An arginine projecting from a helix, between a lysine and a strip of exposed leucines, was the most distinctive residue of the site. The target was a bacterial DNA-binding transcriptional regulator with an XRE-family helix-turn-helix domain, and the binder was a nanobody (VHH). All structures and binding effects described here were computed rather than measured.

Target sequence: MPASSNLTLFGKTVRRLREELGYSQEELAERAGLHRNYVGGVERGERNIALDNIVKLAKALSVRSRDLFQSLP

Starting nanobody: QVQLQESGGGLVQAGGSLRLSCAASGFTFIPLFMGWYRQAPGKEREFVAAIFDDGDTNYADSVKGRFTISRDNAKNTVYLQMNSLKPEDTAVYYCAAFGRSGGLWKFYWGQGTQVTVSS

The two are predicted to dock like this:
């Protein structure tokens, strides 16, 4: 799956927010109710992201879904 | 209060260069990233380039190799060097930042600066 420039912005935003909280990808995945491989793929910009998963990530990262969504192209 | 102030826009002939600047103020901490979006008449706003607080960068495919983003974290200022400009780059360029003010992560926008590339 090729990474796109638009998805890489979102993925890097997720990664930096996770790192600010001190979470591993595994810890973020657990808190979000997602698989670690999915989180890894998201962070690398390799996955399209369903709306429900944006909400799950936003909750786990303690940010509002609308603010996280704005990092998508 | 968060403010983003763009400068450096203007009229330039195709093949030319411009350098945009955006100074940020009012953030509690250095923003997670700062960057640029653009909007041409009749089109949706689109991502151009971003630079993260650790120096990592991200570019839209349409500008890779022609535009370079850089950041001075001490001044909370980002720069967009735009080379080999094309008429298709004509747009209002908006500075954007994703960061914290008052404990809340938010996306912030500047007022925009016009870039016009004539053929």
């Amino acid at each position: 799956m090729p990474a796109s420039s638009n998805l890489t912005l979102f993925g890097k935003t997720v990664r930096r927010l996770r790192e600010e909280l001190g979470y591993s990808q595994e810890e973020l995945a657990e808190r979000a109710g997602l698989h670690r491989n999915y989180v890894g793929g998201v962070e690398r910009g390799e996955r399209n992201i369903a709306l429900d998963n944006i909400v799950k990530l936003a909750k786990a990262l303690s940010v509002r879904s609308r603010d996280l969504f704005q990092s998508l192209p | 209060q968060v403010q983003l102030q763009e400068s450096g826009g203007g009229l330039v002939q195709a093949g030319g260069s411009l350098r945009l600047s955006c100074a940020a103020s009012g953030f509690t901490f250095i923003p997670l990233f700062m960057g640029w979006y653009r909007q041409a008449p009749g089109k949706e706003r689109e991502f151009v380039a971003a630079i993260f607080d650790d120096g990592d960068t991200n570019y839209a495919d349409s500008v890779k190799g022609r535009f370079t983003i850089s950041r001075d974290n001490a001044k909370n200022t980002v720069y967009l060097q735009m080379n080999s400009l094309k008429p298709e780059d004509t747009a209002v360029y908006y500075c954007a930042a994703f960061g914290r003010s008052g404990g809340l992560w938010k996306f912030y926008w500047g007022q925009g600066t016009q870039v016009t590339v004539s053929s």

Residues were numbered sequentially along each chain, not by an antibody scheme. That arginine, target R16, initially formed a salt bridge with binder D53, while target K12 paired with binder D56. Binder L32, F33, F47, F52, F98 and W105 together covered target L9, T13 and L17, and binder K106 and F107 reached target D67, Q70 and S71. This design was the first lead.

Predicted binding strength for the F52Q/D56Q variant was far lower than for the starting design. In the binder's CDR2, F52 had rested against target L9, K12, T13 and R16, and D56 had countered the charge of K12. The glutamines removed both a hydrophobic ring and a negative charge, and either loss could explain why no reliable pose emerged.

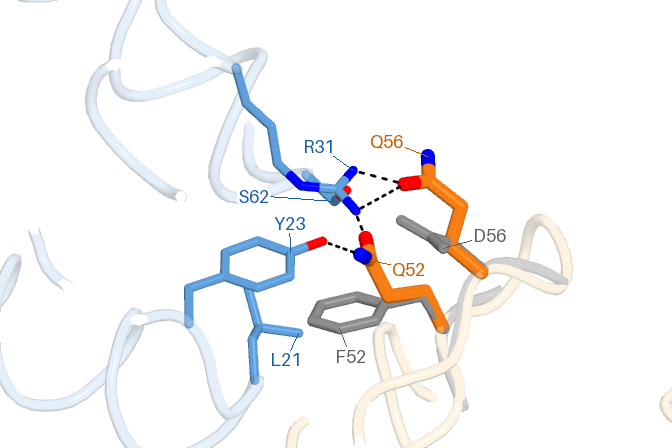
F52Q and D56Q near target L21, Y23, R31 and S62, with the old binder laid onto the new pose, old side chains gray, new ones orange and target residues blue. These views use one predicted model apiece and draw its polar contacts as dashes; only those that persist from model to model count as bonds in the text.

The computed effect of L32Y with F107W on binding was strongly negative. Binder L32 in CDR1 had lain against target T13, R16 and L17, and F107 in CDR3 against target Q70 and S71. Both replacements were larger and may have crowded the interface, although the complex was too uncertain to show this.

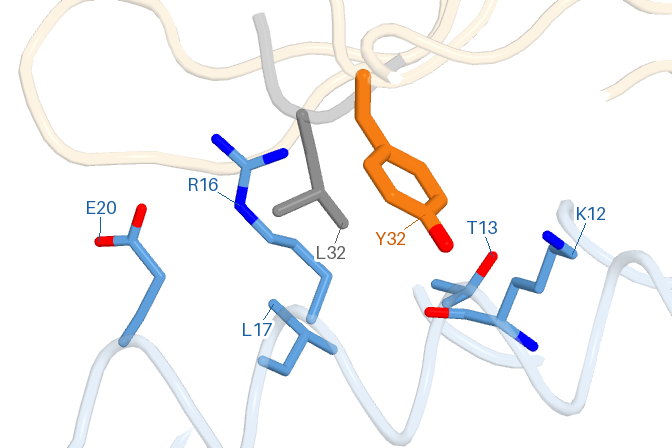
L32Y with target K12, T13, R16, L17 and E20.

Per the model, F52R with W105M probably lowered affinity for the target sharply. Arginine put a positive charge where the binder had faced target K12 and R16, a plausible source of repulsion. Methionine replaced a CDR3 ring that had covered target L17 and V63. No dependable binding geometry remained.

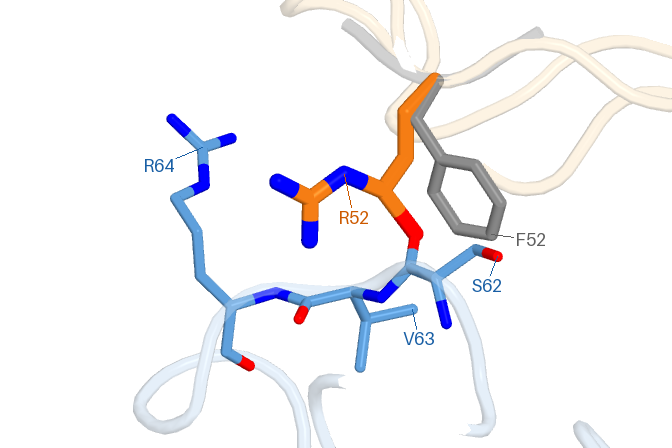
F52R with target S62, V63 and R64, the old binder superposed on the new pose.

The model suggested that L32W, D53E and F98K left affinity far lower than before. Binder F98 in CDR3 had contacted target T13, L17 and D67, so lysine brought a charge to a partly nonpolar surface. Tryptophan added bulk opposite the same helix, and glutamate lengthened the acid that had paired with target R16. The new contacts could not be assigned.

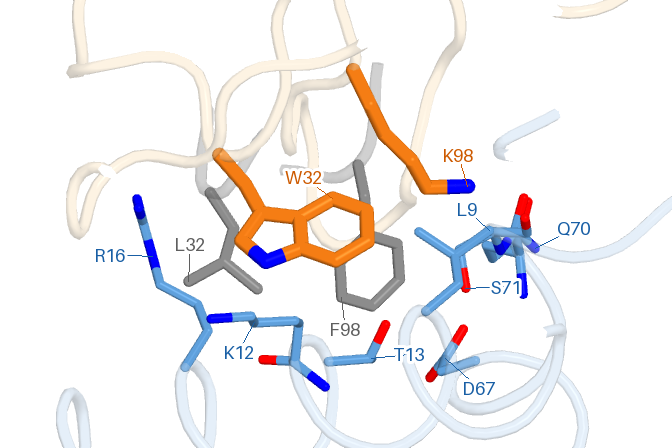
L32W and F98K with target L9, K12, T13, R16, D67, Q70 and S71.

Modelled binding for the L32I/D53S variant seemed stronger than for the current lead. Binder I32 stayed against target R16 and L17 but no longer met T13. Binder D53 had bridged to target R16 while lying near the like-charged E20; S53 hydrogen-bonded to R16 instead, and neighboring binder D54 took over the salt bridge. This may have relieved repulsion while preserving the charge pair. Both substitutions were carried forward.

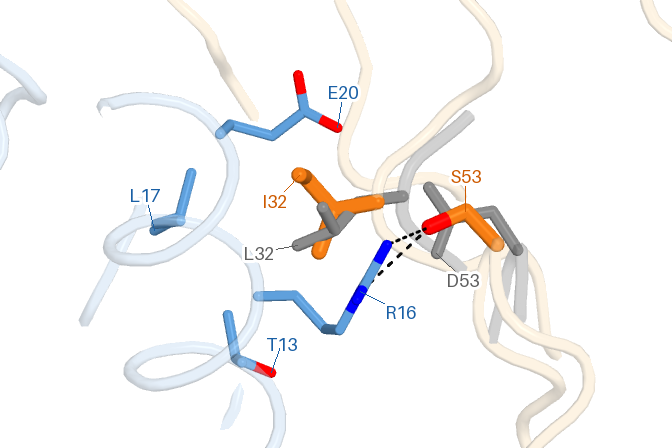
L32I and D53S with target T13, R16, L17 and E20.

The predicted effect of D54E with W105F on binding was markedly negative. Binder E54 retained the salt bridge to target R16 and added one to R15. Binder F105 still touched target L17 but lost the contact that tryptophan made with E20 in the current lead. These modest changes did not explain so large a decline.

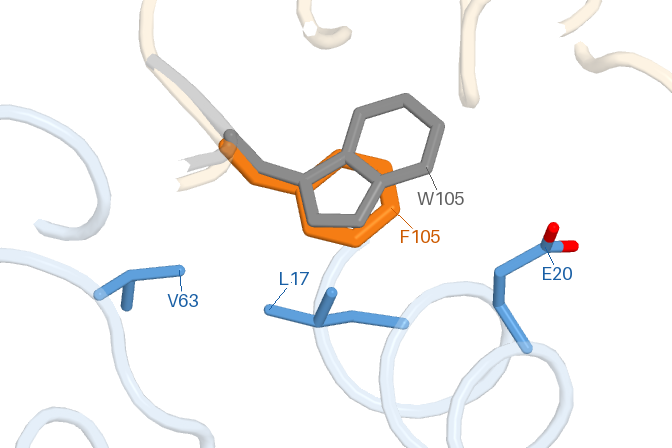
W105F with target L17, E20 and V63.

According to the model, T57K, F98Y and L104V probably reduced affinity greatly. The backbone of binder T57 had hydrogen-bonded to target K12, so lysine there may have brought like charges together. Tyrosine added a hydroxyl to the ring facing target T13, L17 and D67, whereas binder L104 had only grazed target S62 and R64. The nanobody could not be placed with confidence.

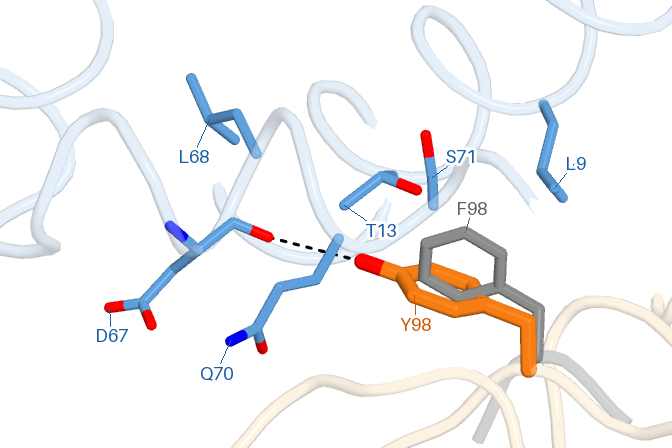
F98Y with target L9, T13, D67, L68, Q70 and S71, the old binder overlaid on the new pose.

The model indicated that T57Y with L104Y left affinity lower than before. Binder Y57 kept the backbone hydrogen bond to target K12, and Y104 merely brushed target S62, so neither ring found appreciable new packing. A salt bridge that the current lead made between binder D56 and target R15 was lost, which may have contributed.

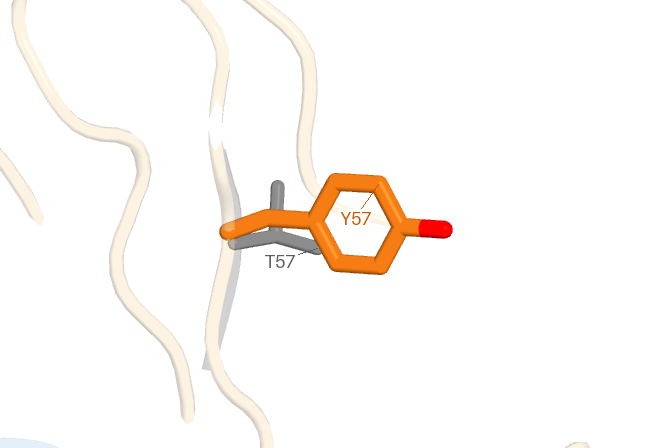
T57Y, with no target residue near enough to be drawn.

Expected binding strength for the F52W/D56W variant was far below that of the current lead. Binder F52 had fitted against target L9, K12 and R16, and D56 had formed salt bridges with target K12 and R15. The tryptophans gave no trustworthy pose, perhaps because they overfilled this region and removed the acid.

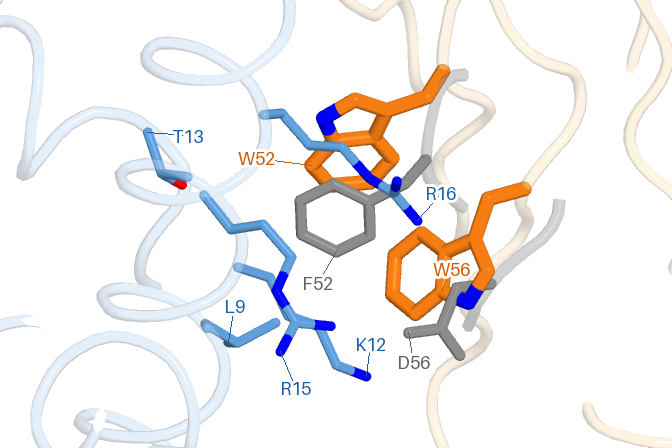
F52W and D56W with target L9, K12, T13, R15 and R16.

The modelled effect of N58Y with W105N on binding was roughly neutral. Binder Y58 lay against target T8 and K12, replacing asparagine's hydrogen bonds to the S5 backbone and K12 and its contact with L9. Binder N105 still met target L17 and hydrogen-bonded to E20. Among other shifts, binder D54 moved its salt bridge from target R16 to K12, and binder R100 paired with target E20. Gains and losses apparently balanced, and the current lead was kept.

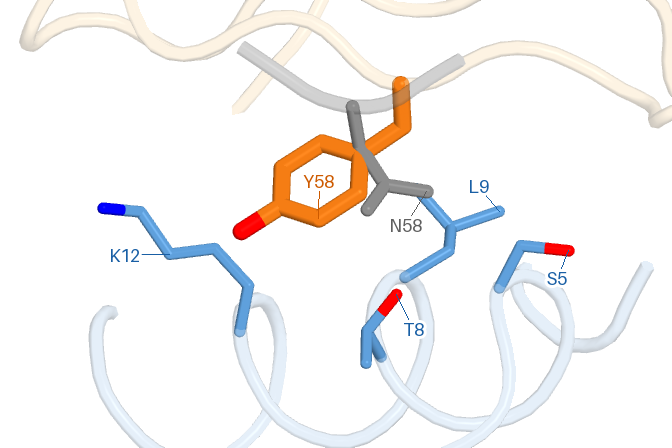
N58Y with target S5, T8, L9 and K12.

Per the model, D56K, L104T and F107N probably weakened affinity severely. D56K reversed the binder charge facing target K12 and R15, making repulsion likely. F107N removed the ring from a residue that had leaned on target Q70 and made a backbone hydrogen bond with D67, while L104T altered only a marginal contact. The resulting pose was unreliable.

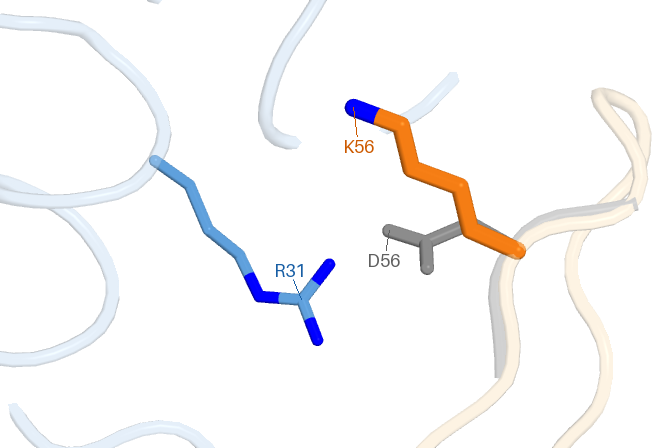
D56K with target R31, the old binder superposed on the new pose.

The model suggested that F52G with L104D left affinity much lower than before. Glycine offered no side chain to cover target L9, K12 and R16, and it may also have loosened CDR2. Aspartate added a charge at the rim, near target S62 and R64. No well-defined complex was obtained.

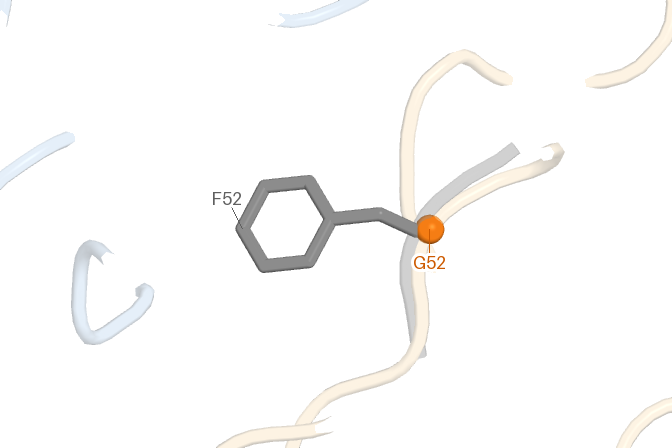
F52G, with the old binder laid onto the new pose and no target residue near enough to be drawn.

Computed binding for the I32D/F52D/W105V variant was far weaker than for the current lead. Aspartates replaced binder side chains that had covered target L9, K12, R16 and L17, and valine shrank the residue facing target L17 and E20. No credible pose resulted. Despite the positive charges nearby, this patch probably called for nonpolar partners, which can rest on leucines and on the hydrocarbon stems of lysine and arginine.

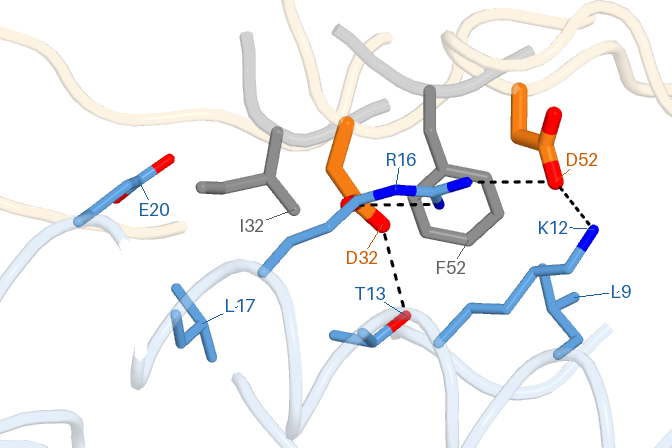
I32D and F52D with target L9, K12, T13, R16, L17 and E20.

The predicted effect of I32E with D56S on binding was strongly negative. Glutamate introduced a charge where binder I32 had met target R16 and L17, and serine could not reproduce the salt bridges of binder D56 with target K12 and R15. The binding mode became uncertain, and either change could have been responsible.

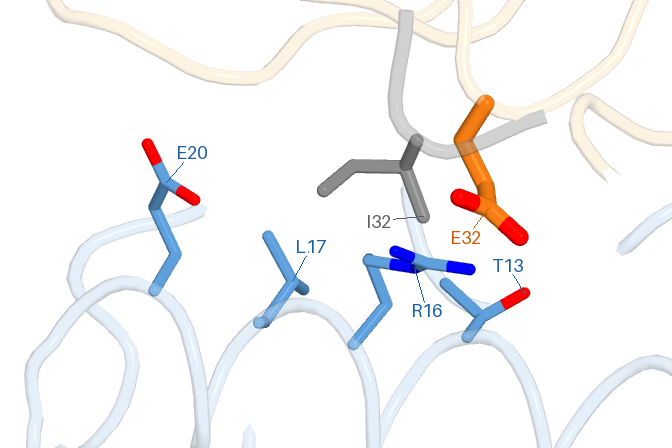
I32E with target T13, R16, L17 and E20.

According to the model, F29S, N58V and K106R probably boosted affinity. Binder V58 exchanged asparagine's hydrogen bonds for packing against target S5, T8 and K12. Binder R106 kept lysine's contact with target D67 and also lay against R64, despite their like charges. Position 29 made no persistent contact before or after. Elsewhere, binder F33 reached target S71, F98 reached target L68, and Y37 shifted its hydrogen bond from the backbone of target Q70 to that of S71. Broader packing may explain the gain, and this variant became the current lead.

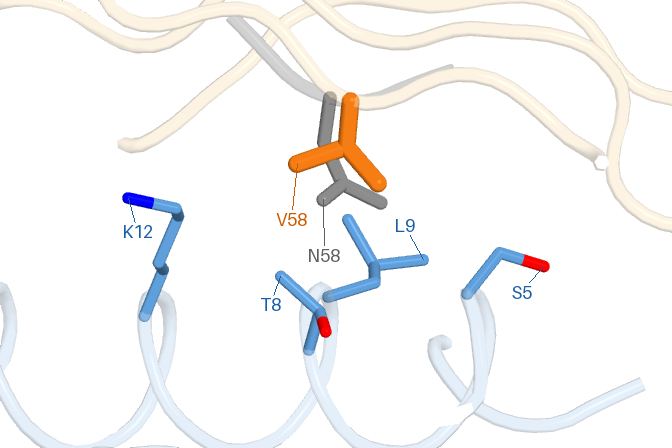
N58V with target S5, T8, L9 and K12.

The model indicated that F52V, F98L and W105L left affinity higher than before. Binder V52 retained target K12 and R16, while binder A50 took up its contact with L9. Binder L98 kept target D67 but released T13, L17 and L68. Binder L105 met target L17 and V63 rather than L17 and E20, and E20 gained a salt bridge with binder R100. The smaller hydrophobic residues may have let neighboring groups settle closer. All three substitutions were retained.

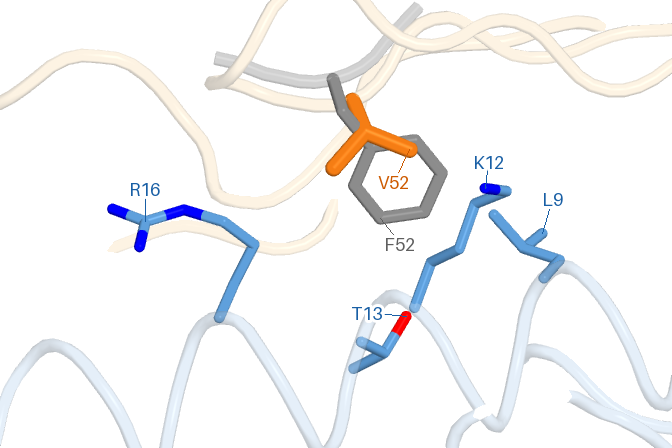
F52V with target L9, K12, T13 and R16.

Predicted binding strength for the I32V/S53Y variant seemed lower than for the current lead. The shorter binder V32 touched target T13 and R16 but no longer reached L17. Binder Y53 lay against target K12 and R16 in place of serine's hydrogen bond to R16, and binder V52 and D54 both lost their packing against that arginine. The ring may have disturbed an already close fit.

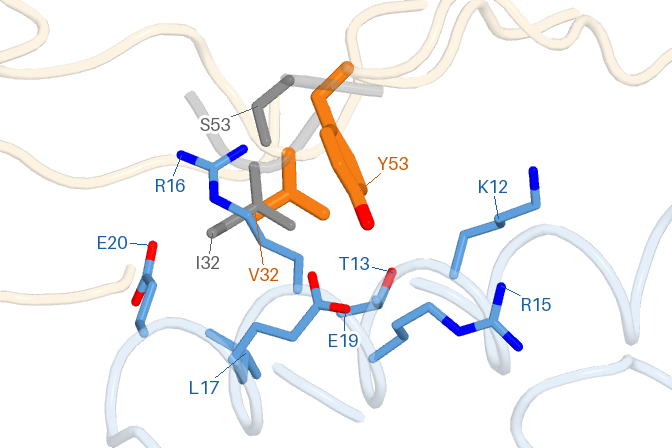
I32V and S53Y with target K12, T13, R15, R16, L17, E19 and E20.

The best design overall carried F29S, L32I, F52V, D53S, N58V, F98L, W105L and K106R. It was predicted to bind far better than the starting nanobody, and its interface was modelled with confidence.

Final sequence: QVQLQESGGGLVQAGGSLRLSCAASGFTSIPIFMGWYRQAPGKEREFVAAIVSDGDTVYADSVKGRFTISRDNAKNTVYLQMNSLKPEDTAVYYCAALGRSGGLLRFYWGQGTQVTVSS

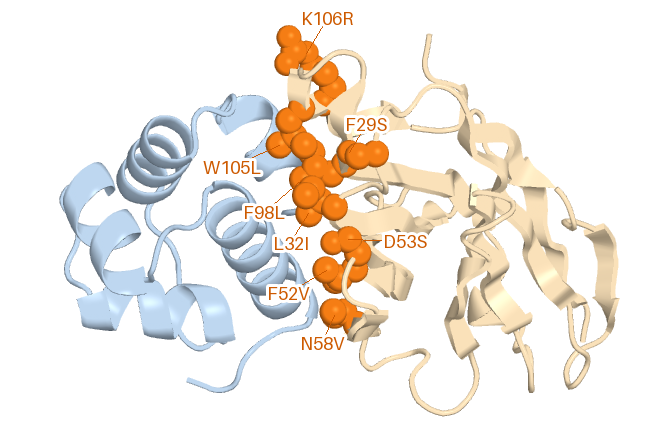
The whole final complex, with the target pale blue, the binder pale orange and side chains that differ from the start shown as orange spheres.

Because substitutions were always made in groups, preferences at single positions remained inferences. The predictions favored moderately sized hydrophobic side chains along the target helix running from S5 to E20: isoleucine at binder position 32, valine at 52 and 58, and leucine at 105, with F33, F47 and A50 covering target L9. Position 105 also accommodated asparagine in one combination. Around the basic target residues K12, R15 and R16, they favored aspartates at binder positions 54 and 56 and a small, neutral hydrogen-bonding residue at 53, while binder R100 complemented target E20. Binder L98, R106, F107 and framework Y37 held the target segment from R64 to S71.

The predictions argued against charged or large aromatic residues at binder position 32, against polar or charged residues, glycine or tryptophan at 52, and against lysine or tyrosine at 98. Every variant that replaced binder D56 or F107 fared far worse. Overall, they favored compact nonpolar packing over the target's leucines, bordered by aspartates facing its lysine and arginines.